Q: Which surface of the target, an SH3 domain-containing protein, does this antibody Fv cover?

The target sequence is: MVQGGRSEDVSNTNDTVSLQDIPEGSKVRLRSGAIAEVTANPRDGGWLFIRFLEHPDDPSKVGEDDMAFCTDVLAIV

The starting antibody is: VH: QVQLVQSGAEVKKPGASVKVSCKAFGYTFTSFVLHWVRQAPGQGLEWVGWIYPGNGMSKYAQKFQGRVTMTRDTSISTAYMELSRLRSDDTAVYYCARLVYYGGSLLLDVWGQGTMVTVSS VL: DIQMTQSPSSVSASVGDRVTIACRASQDIEYYLNWYQQRPGKAPQLLIYAADTLQSGVPSRFSGSGSGTDFTLTINSLQPEDFATYYCQQSFSSPLTFGGGTKLEIK

Predicted complex (target, then binder):
């Protein structure tokens, strides 16, 4: 996410990850350490819809659908 | 101009189900997530779940898993929340609210007027 | 999930007073913190987003501050219409979570 509500947001991945153009089917790494597949992208830059592929803290989440905020997404992998 | 209008108050007995509607006006219904949030009398706000009308995907708070179902009818721009096996502690006002990404932030900018659901013997 | 704690749970004040309400997050949420006002019998309404940015139409007597884990809402020169319950809500990580609310009552 290149925008986080402040003009000088320098959080670690904002200048390298933009949600707006991420294709469905892409894999992303989340702040939790989880890996997820993008199942839908509303293309507003604020959130993605995902399905967990890996979850380090809770393996029972694998296969679940969820929403990831722009601030949850660290990298395309 | 953007408005969410909810169905009227409901009185139910324990064990019954209730279906609350939330009709959207003034925006593209399928483009924004709707959250359902409830408030028991004198209490705070409790998240129930969300639905994305564009594809019908939903997620529920663990507390409501197995008792809540969120659906929508895109032809009439209306979302629904159905809560089954009602208990007296489900008595609350149920709100729908629209999630937007604005000013770099995720926020609930428009709320329905609320639907009172009373569960009593 | 990120837990949000508000204090105090209630406060009594008079018209014209200055009131400060606190909100604490269980982890660093940067500035992704919203405030809502709920007048009696009404739905909540967005008041402040991104910790310190007033929603359109919100009077300048309202202000927000903070970042990280500690946030405040301040109302200067309290007016009769400000007697309501105030909720903070984090938008840093899904799912959205709310504070327990602070009820502002007339003294």
């Amino acid at each position: 996410m290149v925008q986080g509500g402040r003009s000088e947001d320098v959080s670690n991945t904002n200048d390298t990850v933009s949600l707006q153009d991420i294709p469905e089917g892409s894999k992303v790494r989340l702040r939790s350490g989880a890996i997820a597949e993008v199942t839908a992208n509303p293309r507003d830059g604020g959130w993605l819809f995902i399905r967990f592929l890996e979850h380090p803290d809770d393996p029972s989440k694998v296969g679940e659908d969820d929403m990831a905020f722009c601030t949850d997404v660290l990298a395309i992998v | 101009q953007v408005q969410l209008v909810q169905s009227g108050a409901e009185v139910k007995k324990p064990g019954a189900s209730v279906k609350v509607s939330c009709k959207a006006f003034g925006y593209t219904f399928t483009s924004f997530v709707l959250h359902w949030v409830r408030q028991a009398p004198g209490q705070g706000l409790e998240w129930v779940g969300w639905i994305y009308p564009g594809n019908g995907m939903s997620k529920y708070a663990q507390k409501f898993q197995g008792r809540v179902t969120m659906t929508r009818d895109t032809s009439i721009s209306t979302a629904y929340m159905e809560l089954s096996r009602l208990r007296s502690d489900d008595t609350a006002v149920y709100y729908c609210a629209r999630l937007v990404y604005y000013g770099g932030s995720l926020l609930l900018d428009v709320w329905g007027q609320g639907t009172m659901v009373t569960v009593s013997s | 999930d990120i837990q949000m704690t508000q204090s105090p749970s209630s406060v009594s004040a008079s018209v014209g007073d200055r009131v400060t309400i606190a909100c604490r997050a269980s982890q660093d949420i940067e500035y992704y913190l919203n405030w809502y006002q709920q007048r009696p019998g009404k739905a909540p309404q967005l008041l402040i987003y991104a910790a310190d940015t007033l929603q359109s139409g919100v009077p300048s007597r309202f202000s927000g501050s903070g970042s990280g884990t500690d946030f405040t809402l301040t109302i200067n020169s309290l007016q009769p219409e400000d007697f309501a319950t105030y909720y903070c809500q984090q938008s840093f990580s899904s799912p959205l979570t709310f504070g327990g609310g602070t009820k502002l009552e007339i003294k």

A: It covers a patch built around target Trp47, Phe49, Met67 and Phe69, bordered by acidic Glu64, Asp65 and Asp66 and a short helix carrying Thr71 and Asp72. Numbering runs sequentially along each chain, with no antibody scheme. Every structure and outcome here is computed rather than measured.

Q: With that antibody as the parent, what does heavy-chain Tyr101→Gln + light-chain Leu96→Ile do?

A: The mutant ranks worse, so the parent stays. Heavy-chain Tyr101 lies against target Asp44, Gly45, Gly46 and Cys70, whereas glutamine keeps only Gly46. Either light-chain residue meets target Phe69. Losing the broad ring is the likelier cause, though the mutations are not separated.

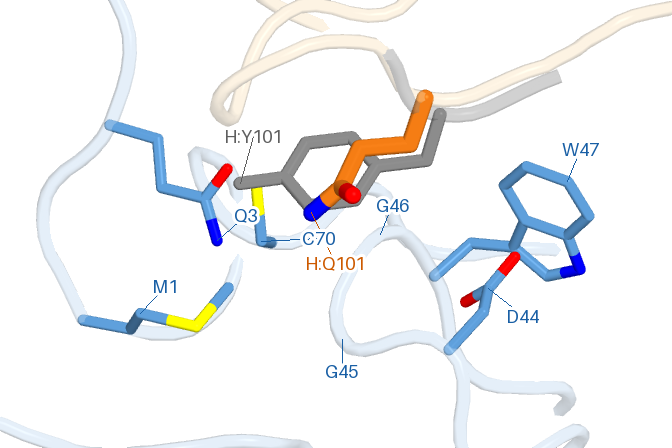
Heavy-chain Tyr101→Gln is shown near target Asp44, Gly45, Gly46 and Cys70, with the old side chain gray, the new one orange and target residues blue. Here and below, any dashes link polar atoms that lie close in one sampled model; some don't hold up in repeat predictions, and the text doesn't count them.

Q: What about heavy-chain Gly103→Asp?

A: It brings a predicted gain and becomes the parent. This CDR-H3 glycine only grazes target Gln3 and Gly5, and aspartate has no lasting target contact, so the contacts do not explain the gain.

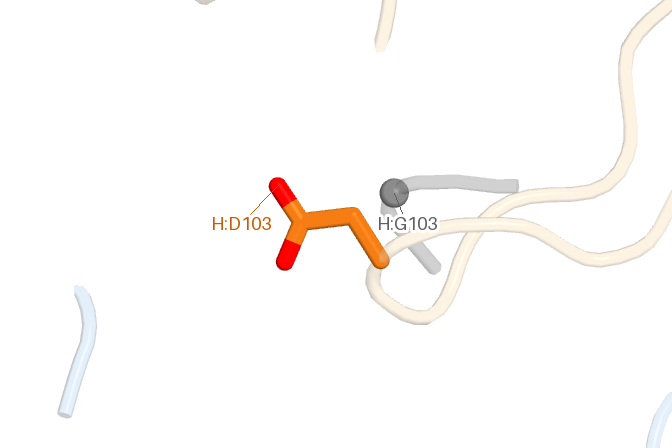
Heavy-chain Gly103→Asp is shown with no target residue near enough to draw.

Q: And light-chain Asp52→Ser?

A: The predicted effect is neutral, and aspartate stays. Neither side chain steadily engages the target from this CDR-L2 position in these models.

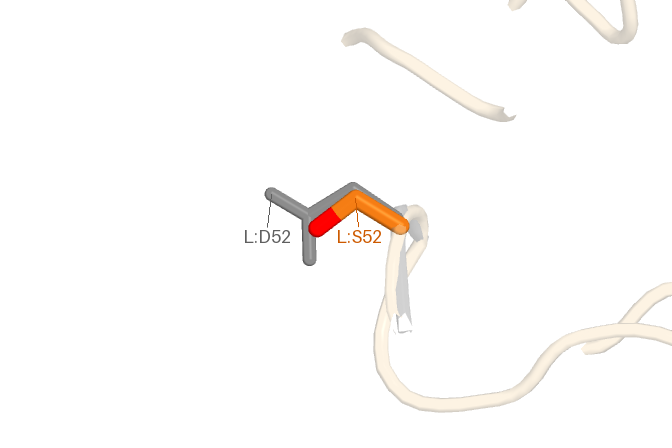
Light-chain Asp52→Ser is shown with the old binder overlaid on the new pose and no target residue close by.

Q: How does heavy-chain Phe32→Thr + light-chain Phe92→Ile fare?

A: It ranks higher, and both mutations carry forward. Heavy-chain position 32 only brushes target Trp47 either way. Light-chain Ile92 preserves the packing against target Arg31 and Thr71 and the backbone hydrogen bond to Thr71. Elsewhere, heavy-chain packing rearranges and light-chain Glu30 gains a salt bridge to target Arg31. The benefit may be indirect, and neither mutation can be credited alone.

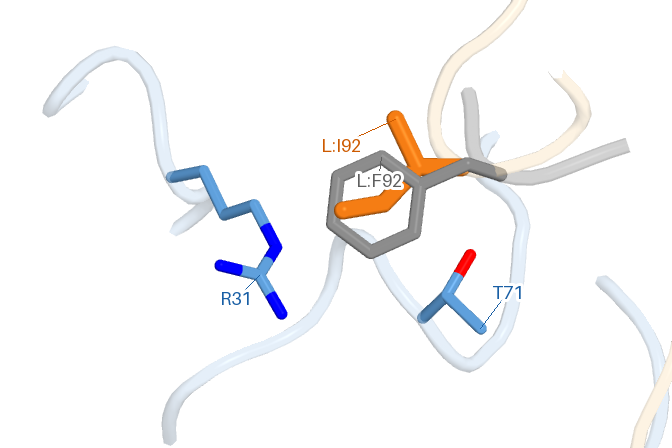
Light-chain Phe92→Ile is shown beside target Arg31 and Thr71.

Q: What comes of heavy-chain Leu99→Ser + light-chain Tyr31→Trp + light-chain Ser93→Leu?

A: A large predicted loss, so the parent stands. Heavy-chain Leu99 touches target Trp47, Met67 and Phe69, while serine reaches only Trp47. Light-chain Leu93 replaces a hydrogen bond to target Asp72 with nonpolar contact against that charge. Light-chain Trp31 meets target Arg6, where tyrosine has no stable contact in the parent, and the pose moves. Lost packing and lost hydrogen bonding may both contribute.

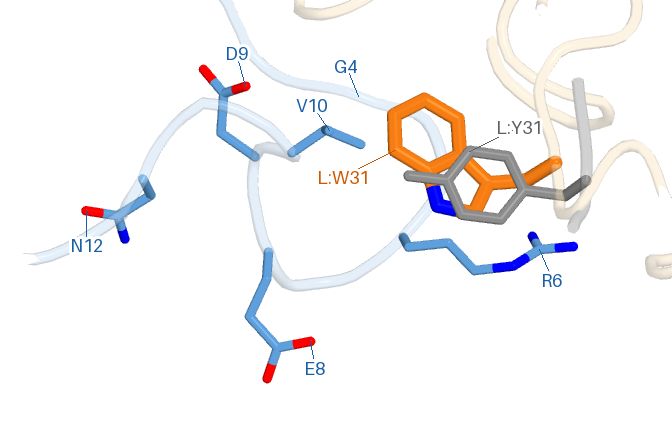
Light-chain Tyr31→Trp is shown near target Arg6, Asp9 and Asn12.

Q: What about heavy-chain Lys59→Asn + light-chain Tyr32→Asn?

A: It ranks lower and is set aside. Heavy-chain Lys59 forms salt bridges with target Glu64 and Asp66; asparagine offers only hydrogen bonds, to Glu64 and the Asp65 backbone. Light-chain position 32 trades packing against target Thr71 for a hydrogen bond to Asn12. The missing charge, the missing ring or both could be responsible.

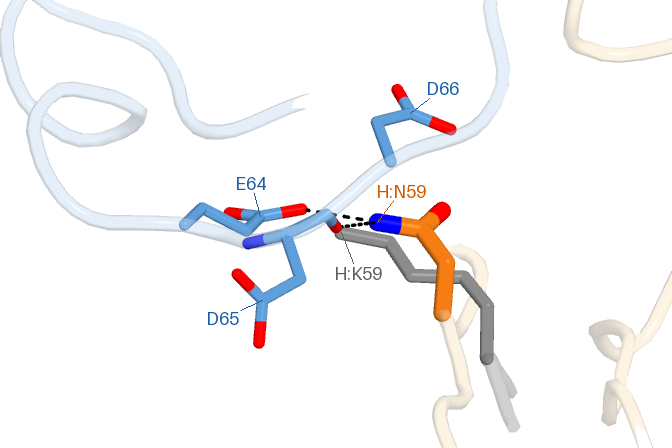
Heavy-chain Lys59→Asn is shown with target Glu64, Asp65 and Asp66.

Q: And heavy-chain Leu106→Gly?

A: The mutant ranks far worse, so leucine stays. This CDR-H3 side chain rests against target Trp47 and Phe69, and glycine holds neither. Light-chain Ser94 also loses its contact with target Phe69. These aromatic rings appear to need a hydrophobic partner here.

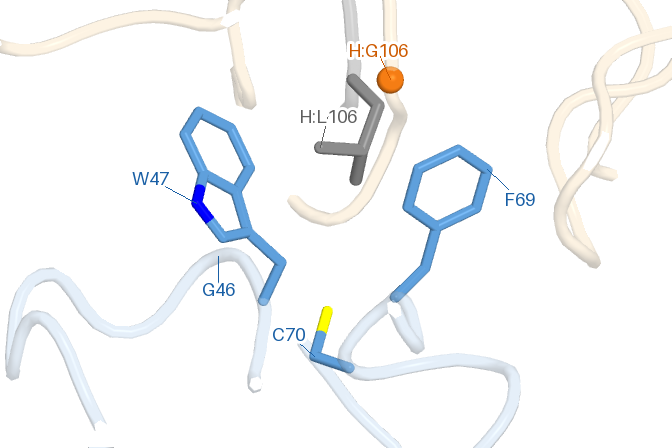
Heavy-chain Leu106→Gly is shown beside target Trp47 and Phe69.

Q: How about heavy-chain Leu106→Ile + light-chain Asp52→Ser + light-chain Ile92→Glu?

A: It ranks about level with the parent and is not adopted. Heavy-chain Ile106 still meets target Trp47 and Phe69, and light-chain position 52 remains disengaged. Light-chain Glu92 forms a salt bridge with target Arg31 but sits near target Asp72, so attraction and repulsion may cancel.

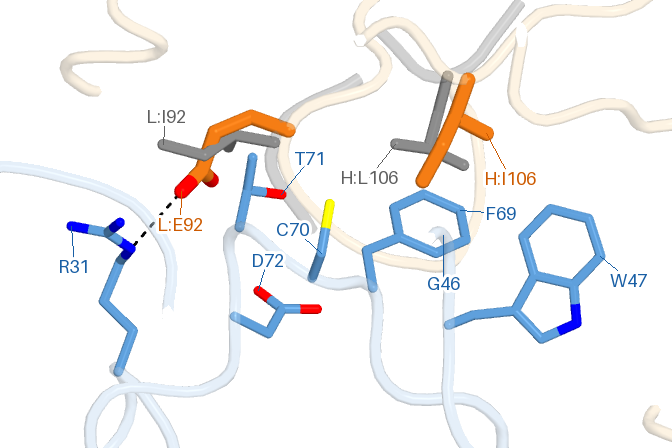
Light-chain Ile92→Glu and heavy-chain Leu106→Ile are shown with target Arg31, Trp47, Phe69 and Asp72.

Q: What does heavy-chain Ser31→Arg + light-chain Tyr31→Gln + light-chain Ile92→Arg do?

A: The predicted effect is negative, and the parent remains. Position 31 makes little or no contact in either chain, before or after. Light-chain Arg92 adds hydrogen bonds to target Thr71 and a salt bridge to Asp72, but approaches the like-charged target Arg31, which loses its bridge to light-chain Glu30. Either charge at light-chain position 92 seems to carry a cost.

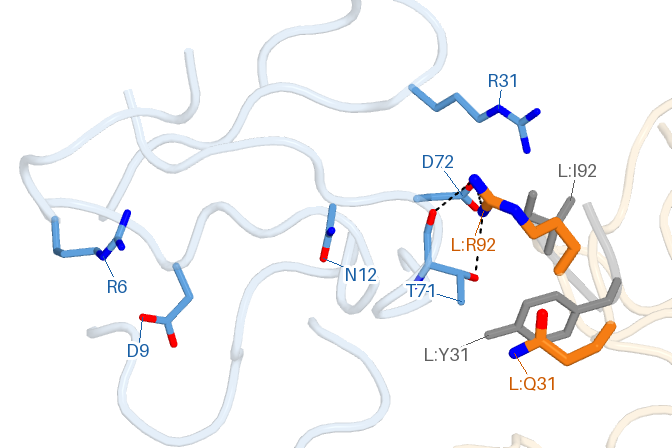
Light-chain Ile92→Arg and Tyr31→Gln are shown with target Arg6, Arg31, Thr71 and Asp72.

Q: And heavy-chain Tyr52→Ile?

A: It ranks far lower, so tyrosine is retained. Isoleucine still touches target Phe49, but heavy-chain Trp50 and Met57 both lose that ring, and heavy-chain Lys59 loses its hydrogen bond to the target Asp65 backbone. Tyrosine may help seat this whole stretch of CDR-H2.

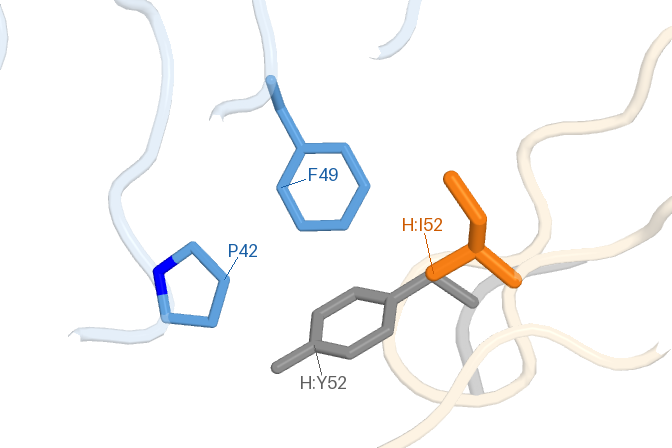
Heavy-chain Tyr52→Ile is shown near target Pro42 and Phe49.

Q: What about heavy-chain Ser31→Ile + heavy-chain Trp50→Met?

A: This is a predicted loss, and neither is kept. Heavy-chain position 31 stays marginal. Heavy-chain Trp50 spans target Phe49, Asp66 and Met67, while methionine covers only Met67, suggesting that the wide indole ring matters.

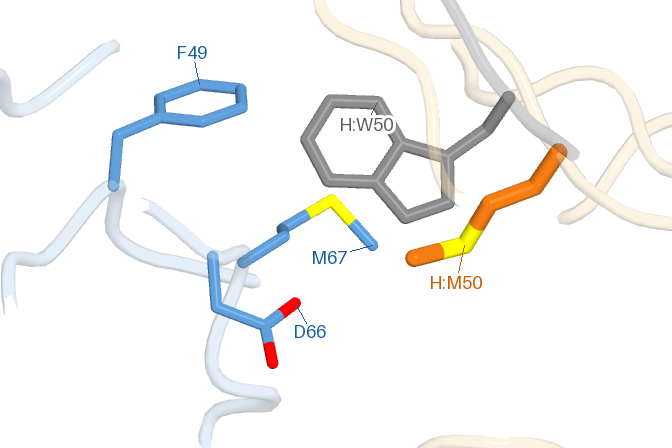
Heavy-chain Trp50→Met is shown with target Phe49, Asp66 and Met67.

Q: How does heavy-chain Gly104→Leu + heavy-chain Leu106→Ile + light-chain Tyr32→Trp fare?

A: It ranks better and becomes the parent. Heavy-chain Leu104 skims target Gln3, where glycine has no lasting contact. Heavy-chain Ile106 keeps target Trp47 and Phe69, and light-chain Trp32 lies against target Thr71 as tyrosine does. A closer nonpolar fit is plausible, but the contacts single out no mutation.

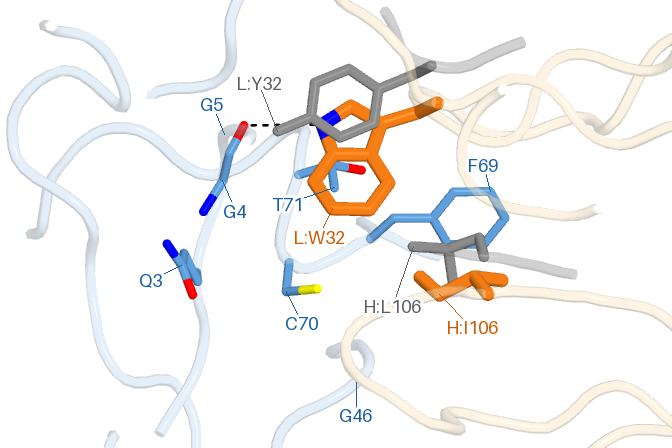
Heavy-chain Leu106→Ile and light-chain Tyr32→Trp are shown near target Gly46, Phe69 and Thr71.

Q: And heavy-chain Leu104→Phe?

A: The ranking is essentially unchanged, so leucine stays. Phenylalanine turns a glancing touch into packing against target Gln3 and Gly4. That terminal segment may be too flexible to reward the contact.

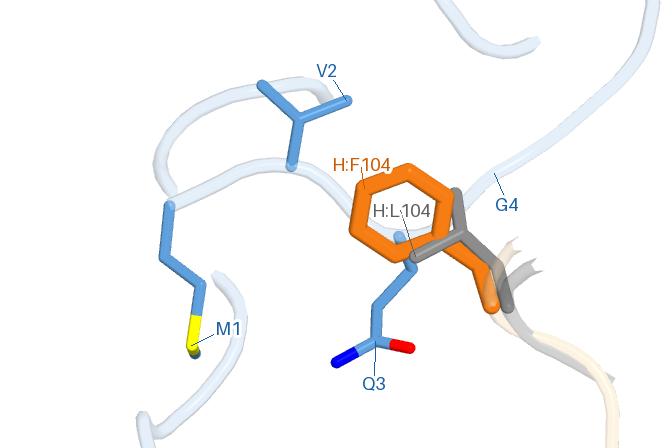
Heavy-chain Leu104→Phe is shown beside target Gln3 and Gly4.

Q: What comes of heavy-chain Val33→Ala + heavy-chain Trp50→Met?

A: The predicted effect is strongly negative, and both are dropped. Heavy-chain Val33 nestles against target Trp47, Phe49 and Met67, which alanine hardly reaches. Heavy-chain Met50 keeps target Phe49 and Met67 but loses Asp66, and light-chain Ser93 loses its hydrogen bond to target Asp72. Shrinking both side chains probably leaves the hydrophobic center underfilled.

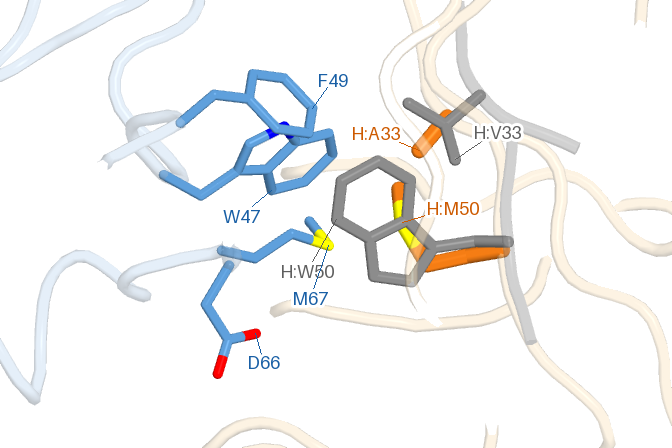
Heavy-chain Trp50→Met and Val33→Ala are shown with target Trp47, Phe49, Asp66 and Met67.

Q: What about heavy-chain Met57→Leu?

A: There is no clear predicted change, and the parent stands. Both residues meet target Phe49, and leucine also reaches Asp65. Either hydrophobic side chain appears to serve.

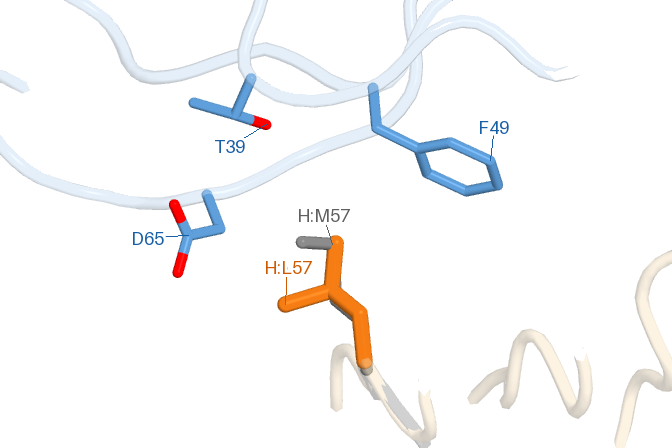
Heavy-chain Met57→Leu is shown near target Thr39, Phe49 and Asp65.

Q: And heavy-chain Lys59→Ile + light-chain Ile92→Val?

A: The mutant ranks lower and is not kept. Heavy-chain Ile59 touches target Asp65 and Asp66 but gives up lysine's salt bridges and hydrogen bond, and the antibody shifts. Light-chain Val92 preserves isoleucine's contacts. Lost charge would fit both replacements of heavy-chain Lys59, although neither occurs alone.

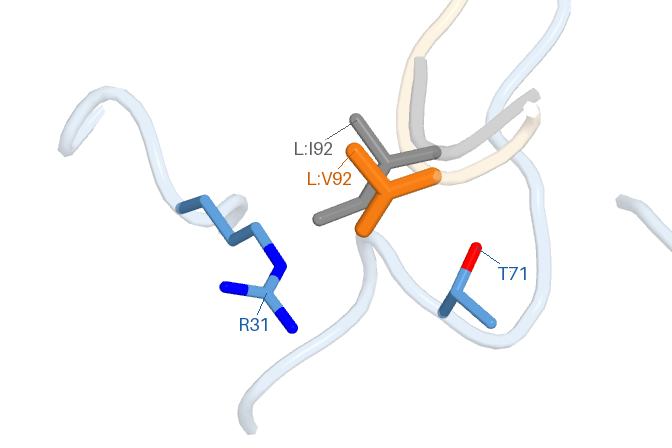
Light-chain Ile92→Val is shown beside target Arg31 and Thr71.

Q: Which design ranks highest overall?

A: The one carrying heavy-chain Phe32→Thr + Gly103→Asp + Gly104→Leu + Leu106→Ile and light-chain Tyr32→Trp + Phe92→Ile. It ranks far better than the start, with a confidently predicted interface.

Its sequence is: VH: QVQLVQSGAEVKKPGASVKVSCKAFGYTFTSTVLHWVRQAPGQGLEWVGWIYPGNGMSKYAQKFQGRVTMTRDTSISTAYMELSRLRSDDTAVYYCARLVYYDLSILLDVWGQGTMVTVSS VL: DIQMTQSPSSVSASVGDRVTIACRASQDIEYWLNWYQQRPGKAPQLLIYAADTLQSGVPSRFSGSGSGTDFTLTINSLQPEDFATYYCQQSISSPLTFGGGTKLEIK

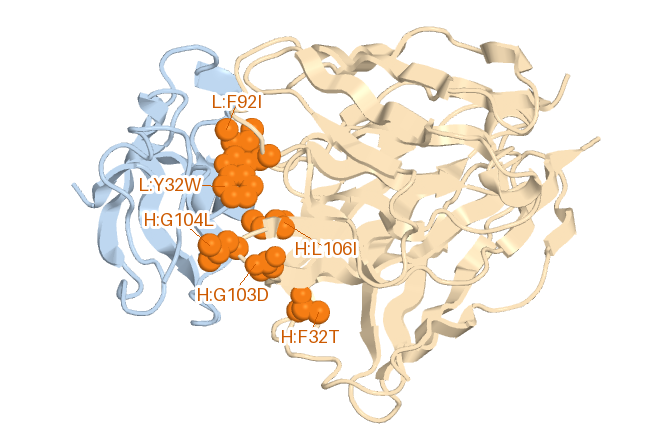
The whole final complex is shown with the target pale blue, the binder pale orange and side chains that differ from the start as orange spheres.

Q: What does this target want from a binder?

A: The predictions favor full hydrophobic cover over target Trp47, Phe49, Met67 and Phe69. Single mutations support heavy-chain Tyr52 and nonpolar bulk at heavy-chain position 106, where leucine or isoleucine fits. Combined mutants suggest keeping heavy-chain Val33, Trp50 and Leu99, with heavy-chain Tyr101 over the neighboring target loop and positive heavy-chain Lys59 facing target Glu64 and Asp66.

In the light chain, they favor an aromatic residue at 32 against target Thr71, an uncharged residue such as isoleucine at 92, and serine at 93 hydrogen bonding to target Asp72, though all this rests on combined mutants. They argue against shrinking the central side chains or removing the lysine's charge, and show no benefit from mutants that place a charge between target Arg31 and Asp72.